Student: The target is an Mlp-like protein from Thalictrum thalictroides, and the binder is a nanobody.

Target sequence: MAAAESNKLDIATDVKCPPHKFYEMLKYTLHHLPLAFPETFKTTEILEGDGESVGTIRLWTYVLPGTTEVLSCKEKVEVIDDENMWIVCKVLEGDLLDQYQHFQIKIHVIPQNEGCSVKWTVEYGKCSEGISDPHHYLDLFVMNNNKLDAYIASKA

Starting nanobody: QVQLVESGGGLVRPGGSLRLSCAASGSDISIYAMGWYRQAPGKQRELVARINILGLINYADSVKGRFTISRDNAKNAVYLQMNSLKPEDTAVYYCNAELPGRIFIDYWGQGTQVTVSS

Here is the predicted structure of the unmutated complex.
């Protein structure tokens, strides 16, 4: 079978948290998402790896913003670049793969004069031309940035 | 299931303004993410502005500061205020409703032409 054409979308938001603190949250304490954003993230479980390294596999259960159906996603950490503060995860299994042939997420923490910009990039293939672009997941990522920023501030 | 009808397009000179309206029927738009897309001849349809069911708004970089999306759930309508129009804004503009869930379902209007020229 020929691979579908790959598409790319991104979104970024400014947060108040210092860049290294936000990056460390993403790298080391992302299992706090259900605490920081409980209306959306229900559970997280490490299936393989240590939770901090390339090769870590996590299972998430979550609800898209504004909906009630619980979905699941299994993802693997493919790349960690500490020097440039970005992480790449690839979706291995989950409800979103009913619509997308592949789905890869890059999170990039970009220092600013005050705080940082947190950019989420999705590379994906659609299972068919009628499939929507994943804007609801970009919504989720923007809300992740804001909720994690508030959570980190509350624990300072 | 939702039907969308755009209006408000037309011919305008550079620097002018237009307000697009999208009237929805057959379903309450409060459960949809609503958006405006545009397609110029020979180009792919692109997102212009989107407002989700929680009120989160996203704009294309090319229109930030010039365009404003709003929704009025009571009137079952979505609007796009377009200010400081440029020739590169010339396109057919489409209203979009996207139902979130396990499967994303898009609904599209027929489109309204916006032409910006001297």
């Amino acid at each position: 079978m020929a691979a579908a054409e790959s598409n790319k979308l991104d979104i970024a938001t400014d947060v108040k948290c210092p860049p290294h603190k936000f990056y460390e949250m993403l790298k080391y304490t992302l299992h706090h998402l259900p605490l920081a954003f409980p209306e959306t993230f229900k559970t997280t479980e490490i299936l393989e790896g240590d939770g901090e390294s390339v090769g870590t596999i996590r299972l998430w259960t979550y609800v898209l913003p504004g909906t009630t159906e619980v979905l699941s996603c299994k993802e693997k950490v493919e790349v960690i670049d500490d020097e440039n503060m970005w992480i790449v995860c690839k979706v291995l299994e989950g409800d979103l793969l009913d619509q997308y042939q592949h789905f890869q997420i890059k999170i990039h923490v970009i220092p600013q004069n005050e705080g940082c910009s947190v950019k989420w990039t999705v590379e994906y293939g659609k299972c068919s031309e009628g499939i929507s672009d994943p804007h609801h997941y970009l919504d989720l990522f923007v809300m992740n940035n804001n909720k994690l920023d508030a959570y980190i501030a509350s624990k300072a | 299931q939702v039907q969308l009808v755009e209006s408000g397009g037309g011919l305008v000179r550079p620097g002018g303004s237009l307000r697009l309206s999208c009237a929805a029927s057959g379903s309450d738009i409060s459960i949809y993410a609503m958006g405006w897309y545009r397609q110029a001849p020979g180009k792919q349809r692109e997102l212009v502005a989107r407002i989700n069911i929680l009120g989160l708004i996203n704009y294309a970089d090319s229109v930030k500061g010039r365009f404003t999306i709003s929704r009025d759930n009571a009137k079952n309508a979505v609007y796009l205020q377009m200010n400081s129009l440029k020739p590169e804004d010339t396109a057919v503009y489409y209203c979009n409703a996207e139902l979130p869930g396990r499967i994303f379902i898009d609904y599209w209007g027929q489109g309204t032409q916006v032409t910006v020229s001297s």

Where do they meet?

Tutor: Mainly at the target's helical residues D95, Q99, H135, H136, D139 and M143, and its loops around G66 and S132. Every structure and binding effect here is a computational prediction, not a measurement. Numbering is sequential along each chain; mutations are in the nanobody, and their contact partners belong to the target.

Student: What happens with R50D and L54H?

Tutor: In CDR2, R50 lies against H135, hydrogen-bonds to H136 and forms a salt bridge with D139, while L54 touches M143. The variant is predicted to bind far worse, with no reliable pose. Aspartate may repel D139, though either mutation could be responsible.

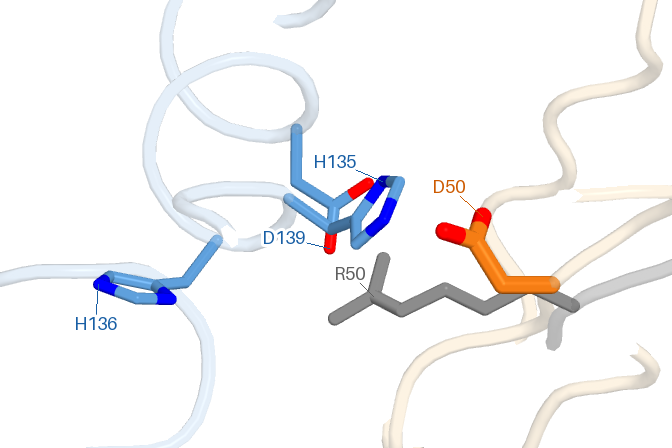
R50D near target H135, H136 and D139, with the old side chain gray, the new one orange and target residues blue. Only one of the repeated predictions is pictured each time, with dashes for its possible hydrogen bonds; the description keeps to bonds found in a majority of the models.

Student: And R102K, F104S and I105L, in CDR3?

Tutor: R102 has salt bridges to E69 and D95, F104 nestles among residues including L64, Y100 and Y137, and I105 has no steady partner. Together these mutations are predicted to bind better, giving the new parent sequence. K102 keeps the D95 bridge, S104 hydrogen-bonds to H136, and the backbones of S104 and L105 bond to S132. The loop may settle closer to S132, but no single mutation can take the credit.

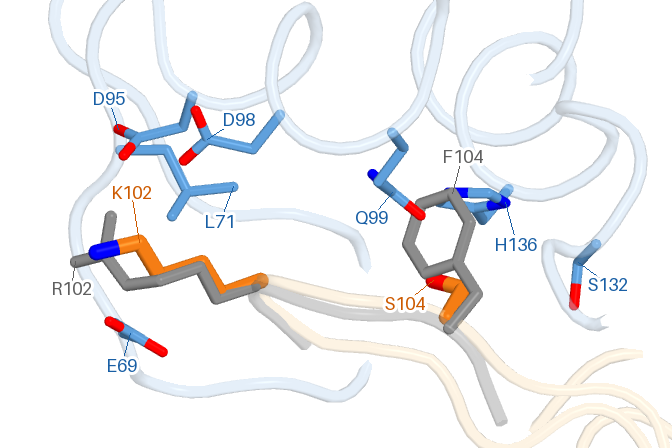
F104S and R102K with target E69, D95, Q99, S132 and H136.

Student: What about L105I with D106Q?

Tutor: L105 and D106 both hydrogen-bond to S132. This pair is predicted to bind worse. Q106 merely touches S132, I105 loses steady contact, and S104 loses its bond to the S132 backbone. Disrupting that network probably explains the decline.

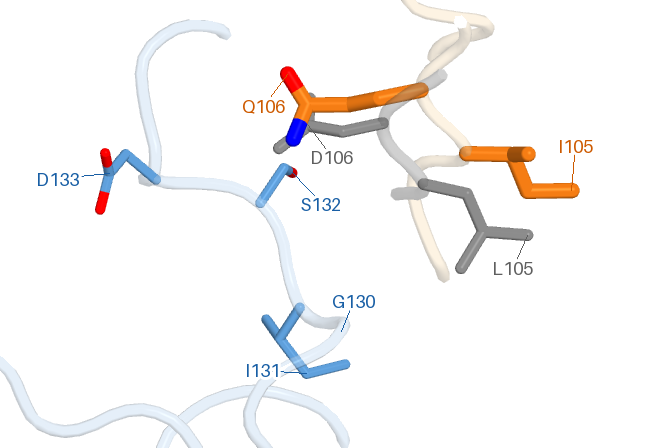
D106Q and L105I beside target I131, S132 and D133.

Student: How do P100R and I103T fare?

Tutor: In CDR3, P100 rests on T67, and I103 grazes Q99 and I131. Predicted binding is far worse, and no dependable pose emerges. Proline may help shape the loop, but this trial cannot separate the mutations.

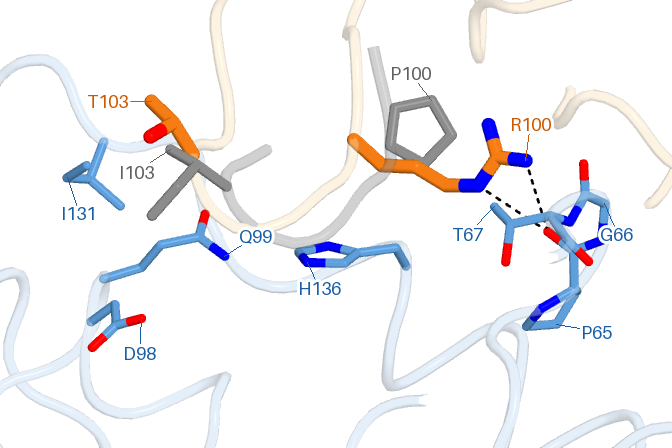
P100R and I103T near target T67, Q99 and I131.

Student: And S104R alone?

Tutor: S104 hydrogen-bonds to Q99, S132 and H136. With arginine, the nanobody is predicted to bind far worse and cannot be placed confidently. A long, charged side chain probably fits poorly where serine sits.

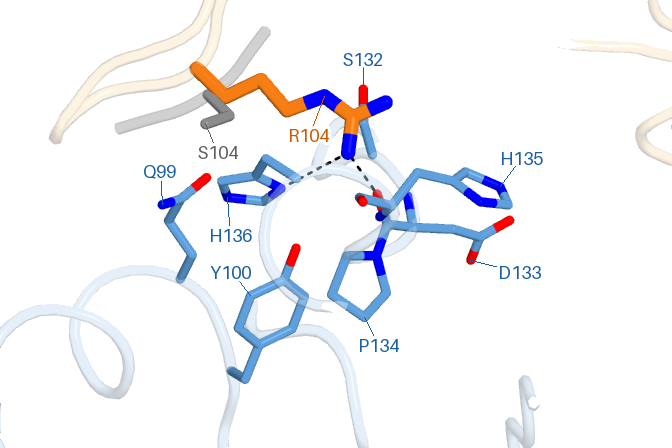
S104R among target Q99, S132 and H136.

Student: What does D106N do?

Tutor: D106 bonds to S132 through both backbone and side chain. The amide version is predicted to bind far worse. N106 still hydrogen-bonds to S132, but its backbone bond disappears, as do nanobody E98's bond to H136 and S104's to the S132 backbone. Since the shapes are so similar, aspartate's charge may organize this region.

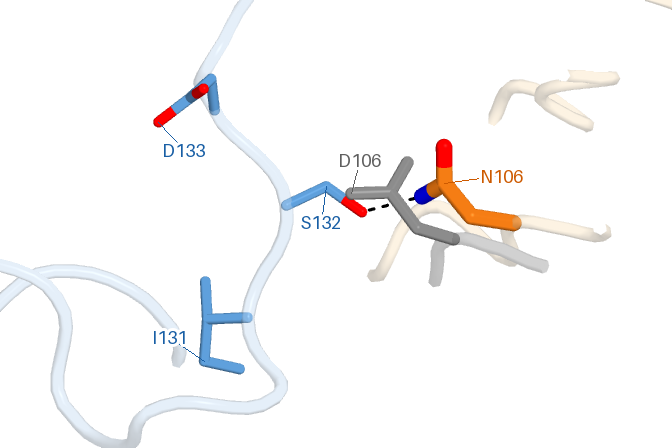
D106N beside target I131, S132 and D133.

Student: How about R50Y with I103P?

Tutor: R50 touches H135 and pairs with D139, while I103 only brushes Q99 and I131. The prediction is far worse binding, without a trustworthy pose. Losing the salt bridge could explain it, as could proline constraining CDR3.

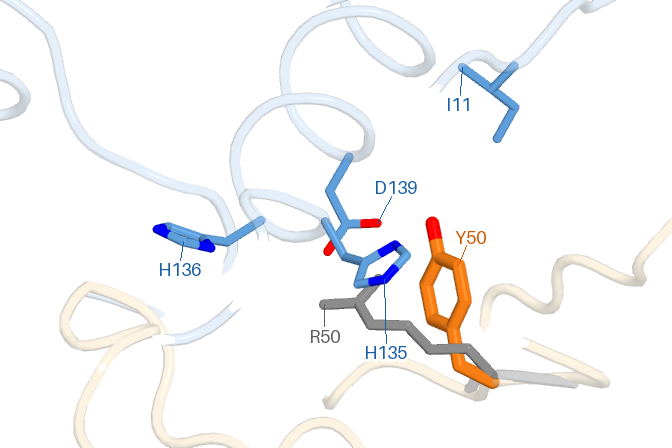
R50Y, overlaid on the earlier design's pose, near target H135, H136 and D139.

Student: What happens with S104M?

Tutor: It replaces the serine bonded to Q99, S132 and H136, and is predicted to bind worse. M104 keeps the backbone bond to Q99 and leans on H136 and Y137, but no longer hydrogen-bonds to S132 or H136. Nonpolar bulk seems a poor substitute for those bonds.

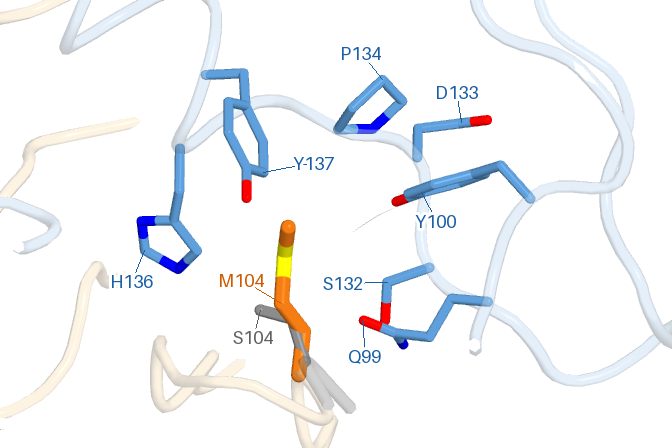
S104M with target Q99, S132, H136 and Y137.

Student: And G101E with L105F?

Tutor: In CDR3, G101 skims L64 and T67, and L105's backbone bonds to S132. This variant is predicted to bind worse. E101 finds no steady partner, while F105 trades the S132 bond for contact with G130 and I131. Either that trade or the loss of glycine's flexibility may be costly.

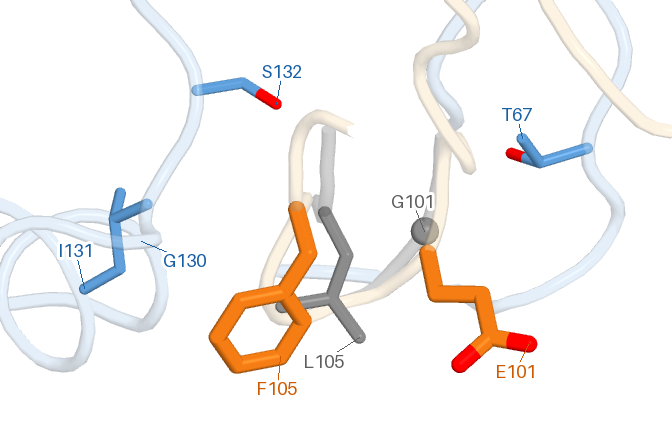
L105F and G101E near target T67, G130, I131 and S132.

Student: What about G101L by itself?

Tutor: That glycine makes only glancing contact with L64 and T67. Leucine there is predicted to bind far worse, leaving no reliable pose. The contacts don't explain this; perhaps the loop needs a backbone shape that glycine allows.

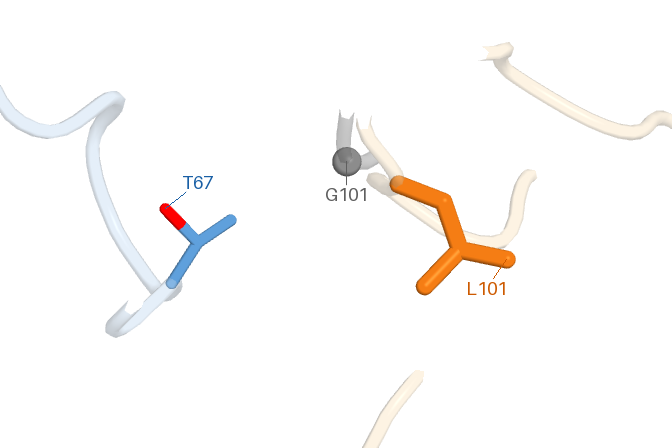
G101L beside target T67.

Student: How do R50S, L54Y and D106T fare?

Tutor: R50 pairs with D139, L54 touches P65, G66 and M143, and D106 bonds to S132. Far worse binding is predicted, with no convincing placement. Several contact regions change at once, so the cause is unclear.

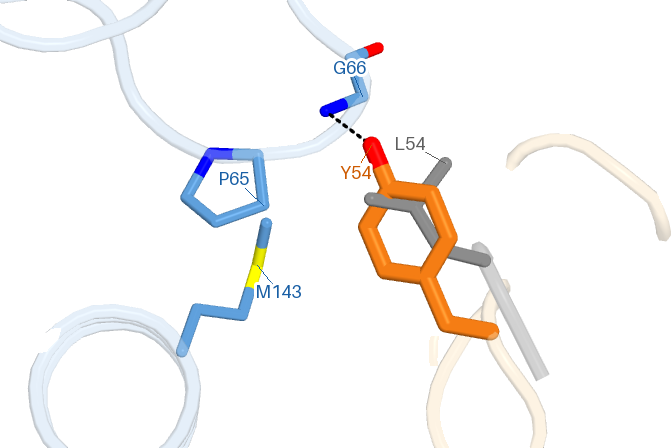
L54Y near target P65, G66 and M143.

Student: And L54V?

Tutor: L54 sits against P65, G66 and M143. The valine variant is predicted to bind better and becomes the parent sequence. V54 keeps P65 and M143 but leaves G66. A shorter hydrophobic side chain may fit more comfortably between those nonpolar partners.

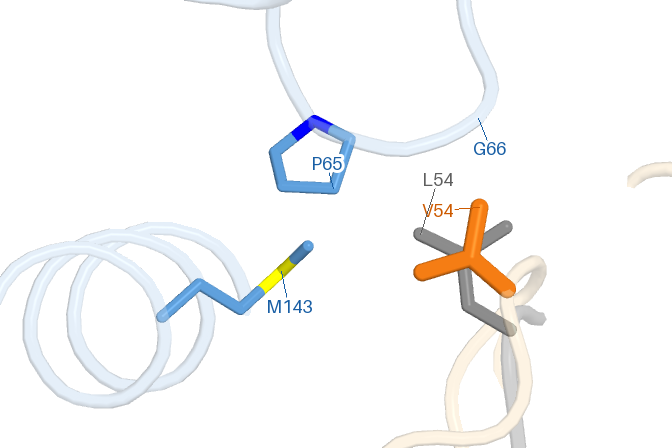
L54V near target P65, G66 and M143.

Student: What do N52Y and L105H do?

Tutor: N52, in CDR2, hydrogen-bonds to D139, while L105 now only grazes S132. The pair is predicted to bind far worse, and the pose is uncertain. Tyrosine may be too large to preserve the D139 bond, though histidine could contribute.

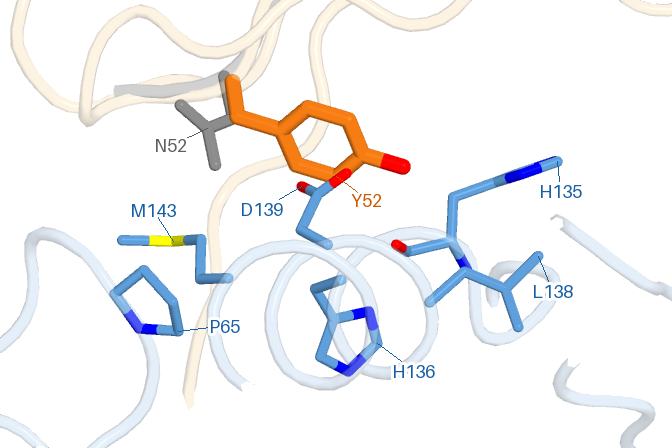
N52Y, overlaid on the earlier design's pose, near target H136, D139 and M143.

Student: How about I53N with N58T?

Tutor: In CDR2, I53 touches G66, and N58 brushes I11 and D139. This combination is predicted to bind better, so it becomes the parent sequence. N53 hydrogen-bonds to the P65 backbone, and T58 rests against I11. An amide suits exposed backbone and threonine's methyl suits isoleucine, so either or both may help.

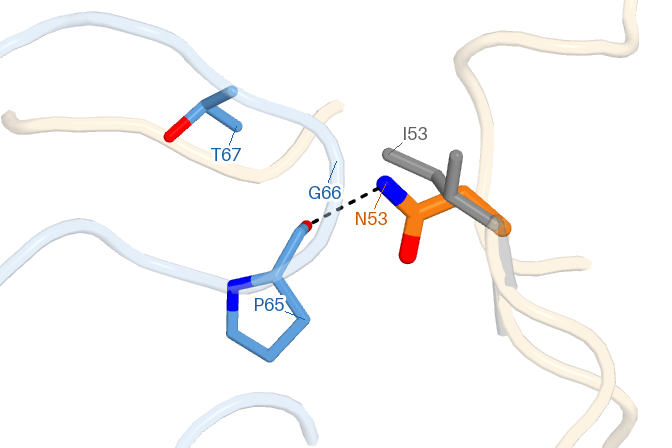
I53N beside target P65, G66 and T67.

Student: And L105I alone?

Tutor: L105 has only faint contact with S132. The variant is predicted to bind about the same, and the parent sequence keeps leucine. I105 is similarly peripheral. That suggests D106Q drove the earlier paired decline, although the surrounding sequence differed.

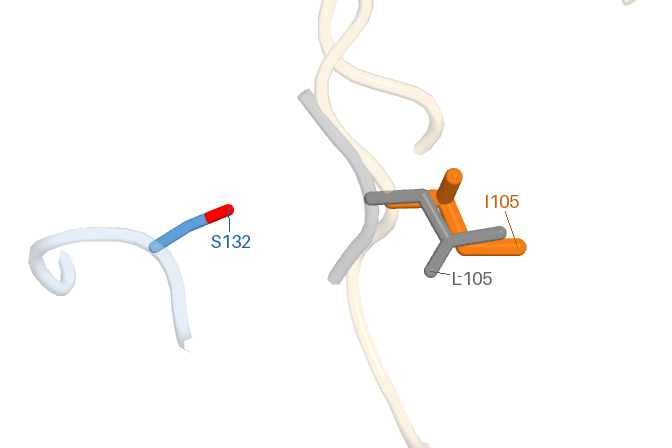
L105I beside target S132.

Student: What about N52K, V54I and S104R?

Tutor: N52 bonds to D139, V54 touches P65 and M143, and S104 bonds to Q99, S132 and H136. These mutations are predicted to bind far worse, with no credible pose. S104R was damaging alone and may suffice, so the others cannot be judged.

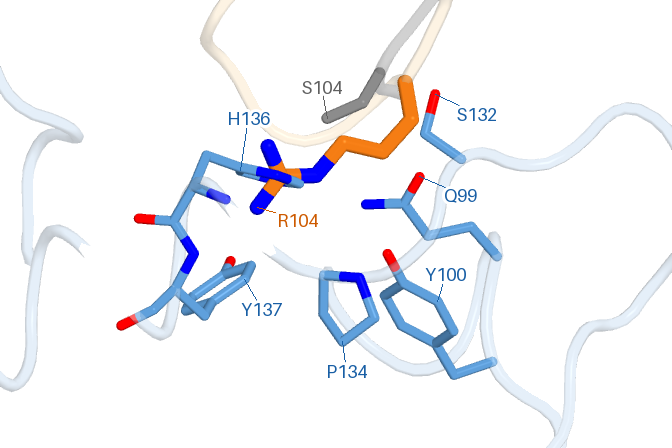
S104R, overlaid on the earlier design's pose, among target Q99, S132 and H136.

Student: Which design comes out best overall?

Tutor: The one carrying I53N, L54V, N58T, R102K, F104S and I105L. It is predicted to bind far better than the start, with a confidently modelled interface.

Final sequence: QVQLVESGGGLVRPGGSLRLSCAASGSDISIYAMGWYRQAPGKQRELVARINNVGLITYADSVKGRFTISRDNAKNAVYLQMNSLKPEDTAVYYCNAELPGKISLDYWGQGTQVTVSS

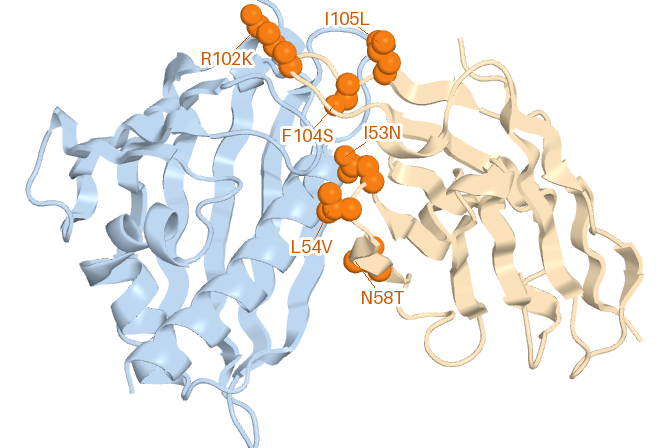
The final complex, with the target pale blue, the nanobody pale orange and side chains that differ from the start as orange spheres.

Student: So what does this target want from a binder?

Tutor: In CDR2, the predictions favor positive R50 and polar N52 facing target D139, although neither was changed alone. They favor compact, hydrophobic V54 against P65 and M143, with L56 covering V142. N53 and T58 are favored as a pair, reaching the P65 backbone and I11.

In CDR3, they favor a hydrogen-bond network from E98, small polar S104 and acidic D106 to target S132 and H136. Positive K102 meets D95 and D98, P100 rests on T67, and position 101 prefers glycine. Position 105 accepts leucine or isoleucine.

The clearest things to avoid are bulk at 101 or 104 and an amide at 106. With less certainty, the predictions also discourage replacing R50, N52 or P100, or putting an aromatic ring at 54.